User: The target is a DIM6/NTAB family flavin reductase, the NADH-FMN oxidoreductase RutF from Micromonospora, possibly just one domain of it.

Target sequence: MDEDDLSVPHRPDTGWLCADCARPWPCPIFRGRLRILYHRESDKLVTFMEHFRERAAEELTDLSPAEIEARFLGWISDPPPRRRLRSI

Starting minibinder: HLMSRREQRRFGRELSDRLARLLRFMGFRRVRVRHRVRDSTLFVEVRYEDRGRRIVRRFEVDLSKFKAEDFEDNVGGALAAIYLAIMRQ

Predicted starting complex, target first:
């Protein structure tokens, strides 16, 4: 991850948007950093993100539980890359 | 089975290492994390630079009820709680 600009933290604001890129948090850059940190340890990444999902569910009352789950956890099973896909 | 003293110290090391790596990957500067376990309580001191200011935060994690088989869940939970607290200040 050292090839990306690491000068900005990509933190969630109070509305759960990324304070640095304005996309819904977890934003793509945060997701990428977490995939490096949790390389081959997706179960640990799920556990980590579940705590954010729980907090977000309390604060983002306009989103359904399914939308919140997809946003905080759905990206962890790796959106299909254009190379090879694995059965789920 | 509750964590032994050795496992509690491993918990502190693992949490601190993950927190430092997370903060650095998220762009925080001058990140230093120190920890100490005493009486089944983990004390974590986090130093970093945020928006030009040097900040020191201190957190406590009660380890007394953590089971050894739940190690990863509890580390992940503590990490997430601390990270969110840092993000929201």
């Amino acid at each position: 991850m050292d090839e990306d600009d690491l000068s900005v933290p990509h933190r969630p604001d109070t509305g759960w948007l990324c304070a640095d890129c304005a996309r819904p948090w977890p934003c793509p850059i945060f997701r990428g950093r977490l995939r490096i940190l949790y390389h081959r340890e997706s179960d640990k990444l799920v556990t980590f993100m579940e705590h954010f999902r729980e907090r977000a569910a309390e604060e983002l009352t306009d989103l359904s539980p399914a939308e919140i789950e997809a946003r905080f956890l759905g990206w962890i099973s790796d959106p299909p890359p254009r190379r090879r896909l694995r059965s789920i | 089975h509750l964590m032994s003293r050795r496992e509690q110290r491993r918990f502190g090391r693992e949490l601190s290492d993950r927190l430092a790596r997370l903060l650095r990957f998220m762009g925080f500067r001058r990140v230093r994390v120190r920890h100490r376990v005493r009486d089944s309580t983990l004390f974590v001191e986090v130093r970093y630079e945020d928006r030009g200011r040097r900040i020191v935060r201190r957190f406590e994690v009660d380890l007394s009820k953590f089971k050894a088989e739940d190690f990863e869940d509890n580390v992940g939970g503590a990490l997430a709680a601390i990270y969110l607290a840092i993000m929201r200040q």

Model: All the structures and binding changes that follow come from a computational model of the interface, and none is measured.

User: What does A80L do? Ala80, in the binder's second helix, rests against the target's Phe48, His51 and Phe52.

Model: It is predicted to diminish binding sharply, and the model cannot place the mutant with confidence. These rings probably leave room for a methyl group but not for leucine. The starting design remains the template.

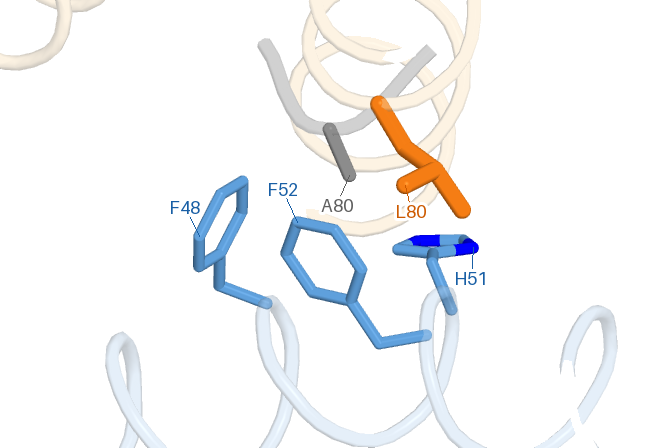
A80L beside the target's Phe48, His51 and Phe52, with the old side chain gray, the new one orange and target residues blue. Only one of the repeated predictions is pictured each time, with dashes for its possible hydrogen bonds; the text counts only contacts that most of the models share.

User: And R88K? The binder's Arg88 lies against the target's Trp16 and forms a salt bridge with Glu59, close to the like-charged Arg55.

Model: The calculation disfavors it, so arginine stays. No reliable bound structure emerges. Lysine keeps the charge, which suggests that arginine's flat guanidinium group matters, perhaps for lying against a ring while donating hydrogen bonds.

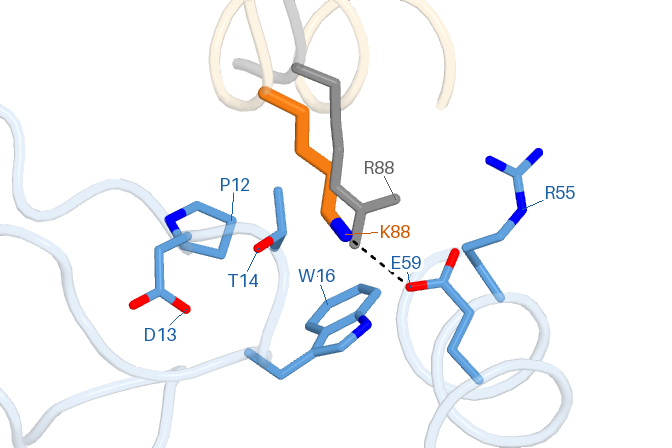
R88K with the target's Trp16, Arg55 and Glu59.

User: Arg18, in the binder's first helix, sits near another positive charge, the target's Lys44. How does R18A fare?

Model: It is predicted to be neutral, and the template is unchanged. Alanine makes no lasting contact, and the binder's Leu84 loses touch with the target's Arg55. Any repulsion from Lys44 seems to cost little.

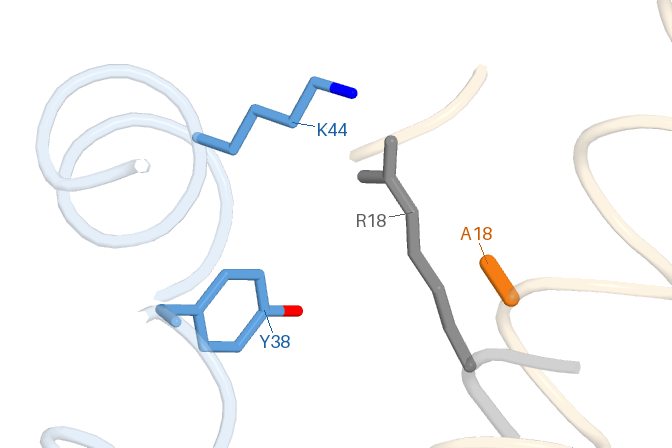
R18A near the target's Tyr38 and Lys44.

User: What about D73Y? Asp73, in the binder's second helix, only grazes the target's Thr47 and His51.

Model: Predicted binding is about the same, so it is not adopted. Tyrosine leans on His51 and gains a backbone hydrogen bond to it, but added contact here brings no evident benefit.

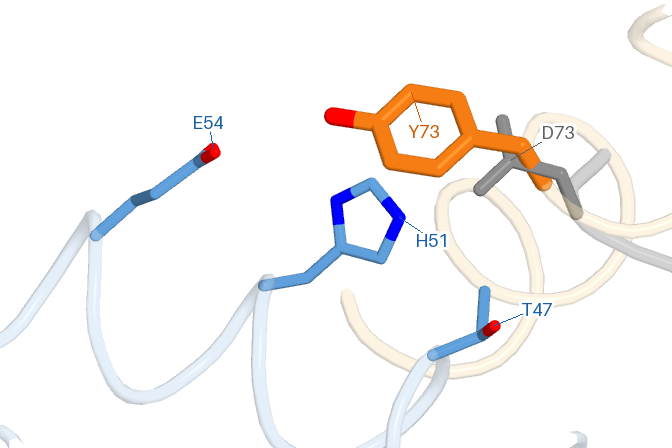
D73Y with the target's Thr47, His51 and Glu54.

User: Phe25, in the binder's first helix, covers the target's Arg33, Ile36 and Leu37. What happens with F25R?

Model: This mutant is predicted to bind far more tightly and becomes the template. Arginine touches the same residues, so the contacts do not explain the gain. Possibly its long stem covers the nonpolar patch while its charged tip stays in water.

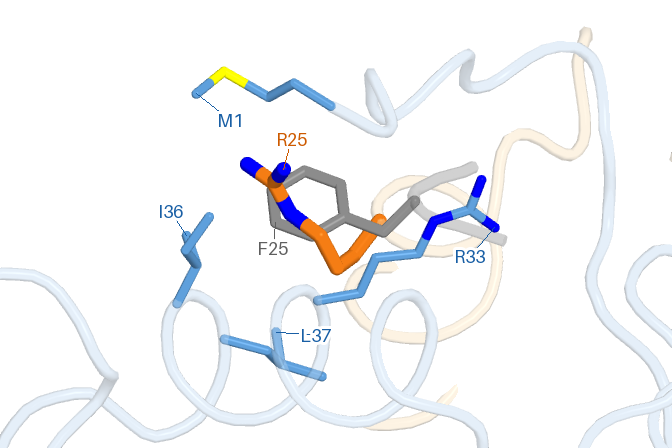
F25R beside the target's Arg33, Ile36 and Leu37.

User: With the binder's Arg25 lying across that patch, what does R25L do?

Model: It is expected to hurt greatly, so Arg25 is kept. Leucine touches the target's Arg33 and Leu37 but misses Ile36. The binder's Met26 gains the target's Pro9 while losing Leu34 and a backbone hydrogen bond to Arg33. Since phenylalanine reaches Ile36 and also trails arginine, the site may prefer length combined with a polar end.

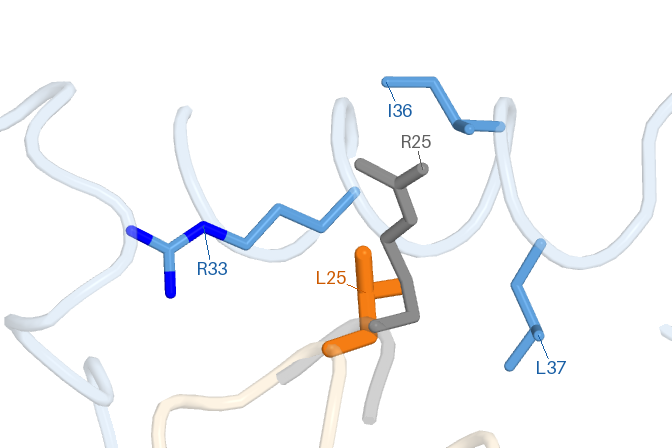
R25L against the target's Arg33, Ile36 and Leu37.

User: How about R18M with M87A? In the template, Arg18 touches the target's Lys44, and Met87, late in the second helix, meets the target's Arg11, Pro12, Trp25 and Phe52.

Model: The pair is predicted to boost binding, and both enter the template. Met18 settles against the target's Leu37 and Tyr38. Ala87 gives up Trp25 and Phe52, keeps Arg11 and Pro12, and makes a backbone hydrogen bond to Arg11. The binder's Arg88 also bonds to the backbone of the target's Asp13, though some contacts elsewhere lapse. New nonpolar contact at 18 or a closer fit to the target's loop could be responsible, but neither substitution can be credited alone.

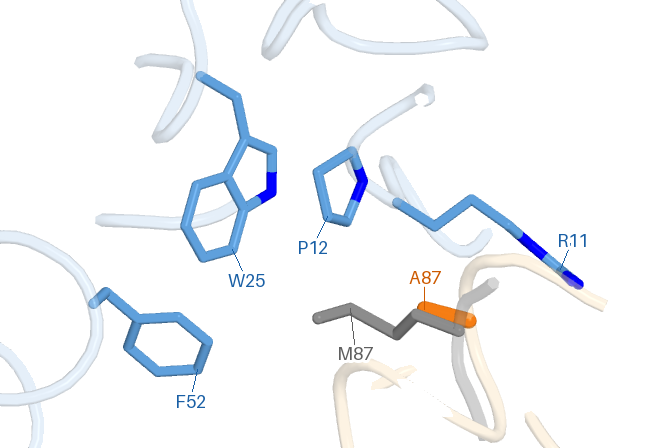
M87A with the target's Arg11, Pro12, Trp25 and Phe52.

User: Leu63, in a binder loop, has no consistent contact with the target. What comes of L63M?

Model: The calculation is indifferent, and Leu63 stays. Methionine does not engage the target either, so this conservative swap probably matters little, despite minor contact losses elsewhere.

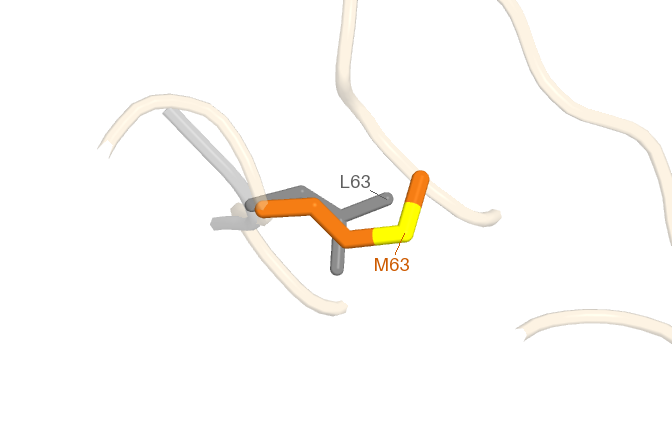
L63M, with no target residue near enough to be drawn.

User: And L84E? Leu84, in the binder's second helix, now contacts the target's Trp16 and Phe52.

Model: It is predicted to be beneficial and is carried forward. Glutamate leaves Trp16 but stays against Phe52, adding a salt bridge to the target's Arg55 and a hydrogen bond to His51. It likely suits this border between aromatic and charged surface, with its stem on the ring and its carboxylate toward the polar partners. The binder's Glu72 also pairs with the target's Lys44, and the binder's Asp73 trades hydrogen bonds with His51 for one with Thr47.

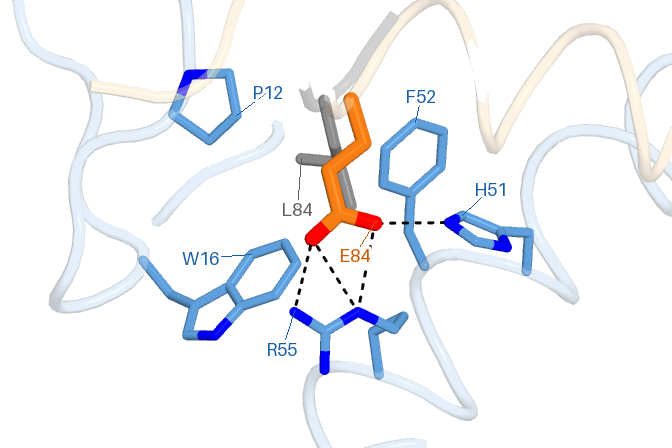
L84E among the target's Trp16, His51, Phe52 and Arg55.

User: The binder's Ala80 sits against the target's Phe48, His51 and Phe52 in this template too. What does A80N do?

Model: The mutant is predicted to bind much more weakly and is set aside. Its position on the target is uncertain. As with leucine, size is the likely trouble, and burying an amide among rings may add to the cost.

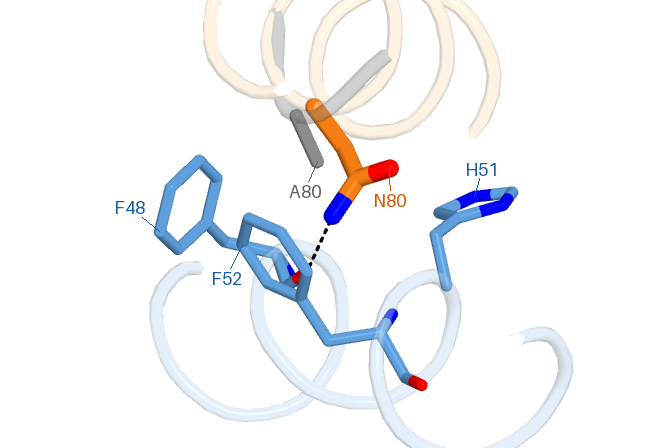
A80N beside the target's Phe48, His51 and Phe52.

User: What about F28Y with D73E? The binder's loop residue Phe28 touches the target's Pro9 and Arg11, and its Asp73 hydrogen-bonds to Thr47.

Model: Together they are predicted to be neutral, leaving the template as it is. Tyr28 keeps the same partners, while Glu73 only brushes Thr47. Both positions appear tolerant, although opposing effects could cancel.

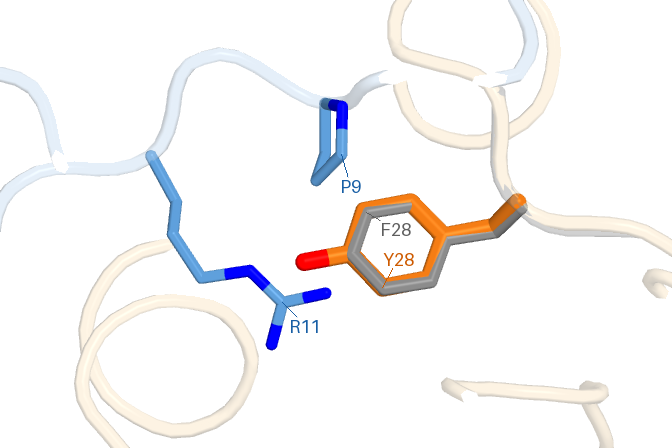
F28Y with the target's Pro9 and Arg11.

User: How does M26Y with A87W fare? Met26, in the binder's first helix, nestles against the target's Phe30, Arg33 and Leu34, and Ala87 lightly touches Arg11 and Pro12.

Model: The calculation strongly disfavors the pair, and neither is kept. Tyr26 touches Arg33 and hydrogen-bonds to its backbone but loses Phe30 and Leu34. Trp87 presses against Arg11, Pro12 and Phe52, and the binder's Arg88 loses Pro12. Lost nonpolar contact at 26 or crowding at 87 could each be to blame.

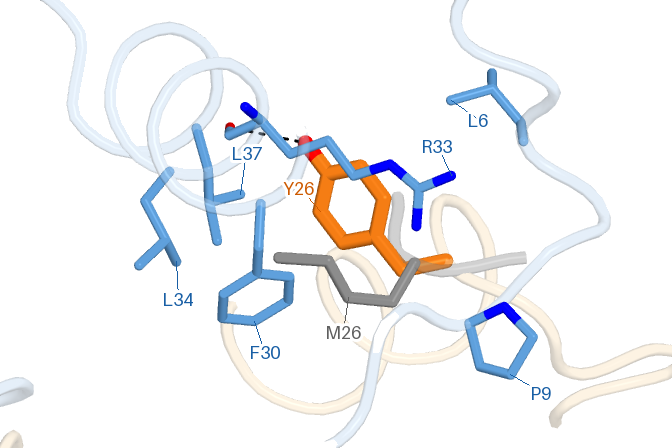
M26Y near the target's Phe30, Arg33 and Leu34.

User: What of A80M, which puts a flexible chain where the binder's alanine meets the target's Phe48, His51 and Phe52?

Model: It is expected to hurt badly, so alanine remains. Methionine touches the same rings, but contacts shift elsewhere: the binder's Glu14 replaces Glu72 as the partner of the target's Lys44, and Asp73 loses its bond to Thr47. The extra bulk seems to change how the whole binder sits.

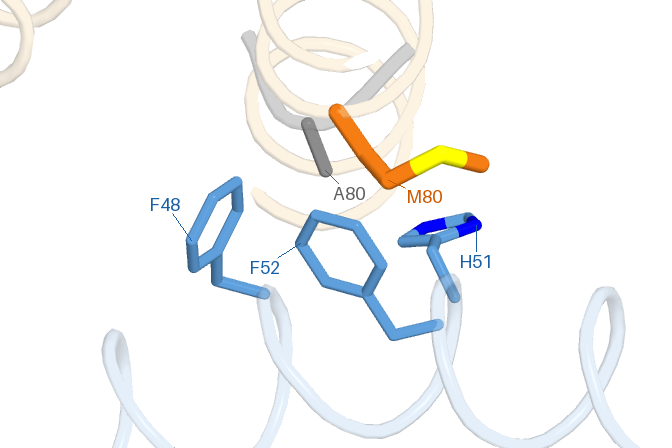
A80M against the target's Phe48, His51 and Phe52.

User: And G77Q with A80V? The binder's Gly77 skims the target's Thr47 and His51, one helical turn from Ala80 and its aromatic neighbors.

Model: Predicted binding falls steeply, and the template stands. Gln77 finds no stable partner. Val80 keeps alanine's contacts, but the binder's Leu79 comes away from the target's Phe48. Crowding at 80 would fit the earlier mutants, though replacing the glycine may also contribute.

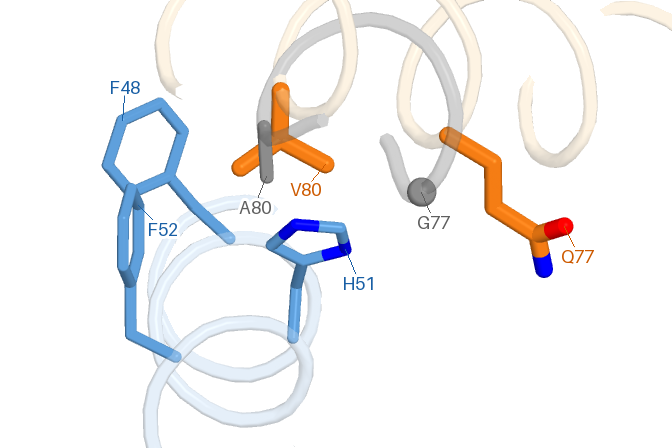
A80V and G77Q with the target's Phe48, His51 and Phe52.

User: What does M26F do, where the binder's methionine meets the target's Phe30, Arg33 and Leu34?

Model: It is predicted to make little difference, so Met26 stays. Phenylalanine keeps those partners, which suggests that a ring fits here. The penalty for M26Y with A87W may therefore come from the tyrosine hydroxyl or from the tryptophan.

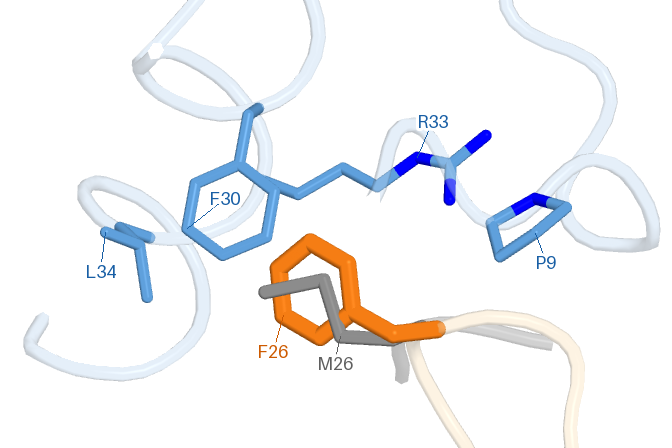
M26F beside the target's Phe30, Arg33 and Leu34.

User: How about F28W with A80Y? The binder's Phe28 lies against the target's Pro9 and Arg11, and Ala80 against Phe48, His51 and Phe52.

Model: This mutant is predicted to bind far more weakly and is dropped. Both new rings keep the old partners, but the binder's Glu84 loses its hydrogen bond to His51 and its close fit against Phe52 and Arg55. Tyr80 is the likelier cause, given the other results at 80, although Trp28 is not tested alone.

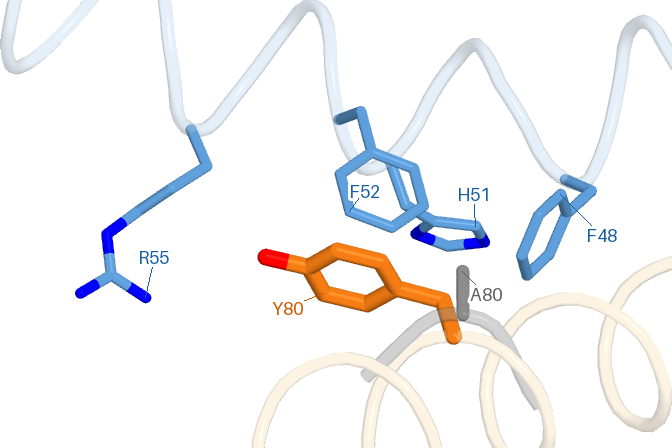
A80Y with the target's Phe48, His51, Phe52 and Arg55.

User: Which design comes out best overall?

Model: The template carrying R18M, F25R, L84E and M87A. It has a confidently modelled interface and is predicted to bind far more tightly than the starting design.

Its sequence is: HLMSRREQRRFGRELSDMLARLLRRMGFRRVRVRHRVRDSTLFVEVRYEDRGRRIVRRFEVDLSKFKAEDFEDNVGGALAAIYEAIARQ

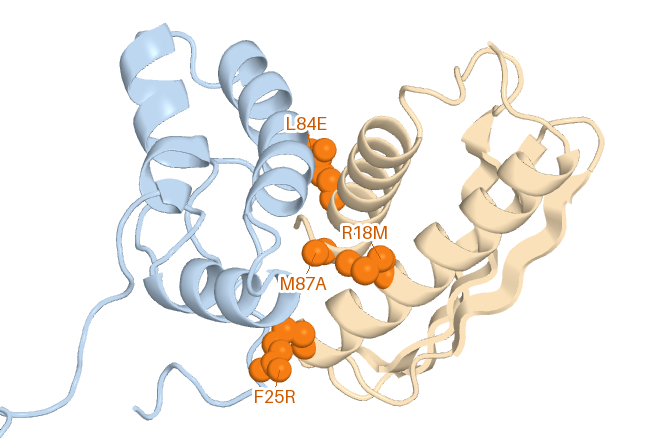
The final complex, with the target pale blue, the binder pale orange and the side chains that differ from the start as orange spheres.

User: What does this target want from a binder?

Model: The predictions favor two helices covering its nonpolar surface, with charged residues around the edges. On the binder's second helix, Ala80 fits against the target's Phe48, His51 and Phe52, supported by Leu79 and Tyr83. Position 84 favors glutamate over leucine, apparently because it reaches the target's Arg55 and His51. Just past the helix, position 88 favors arginine, which meets the target's Trp16, Glu59 and the loop from Pro12 to Thr14.

On the first helix, arginine at 25 gives the largest predicted gain, lying against the target's Arg33 and Ile36. The binder's Leu22 covers the target's Leu37 and Phe48, and position 26 accepts methionine or phenylalanine against Phe30 and Leu34. Met18 and Ala87 are favored as a pair, while binder positions 63 and 73 seem forgiving.

Above all, the predictions argue against enlarging Ala80, since every mutant that does so fares far worse. They also disfavor leucine or phenylalanine at 25, lysine at 88, and the combination of Tyr26 with Trp87.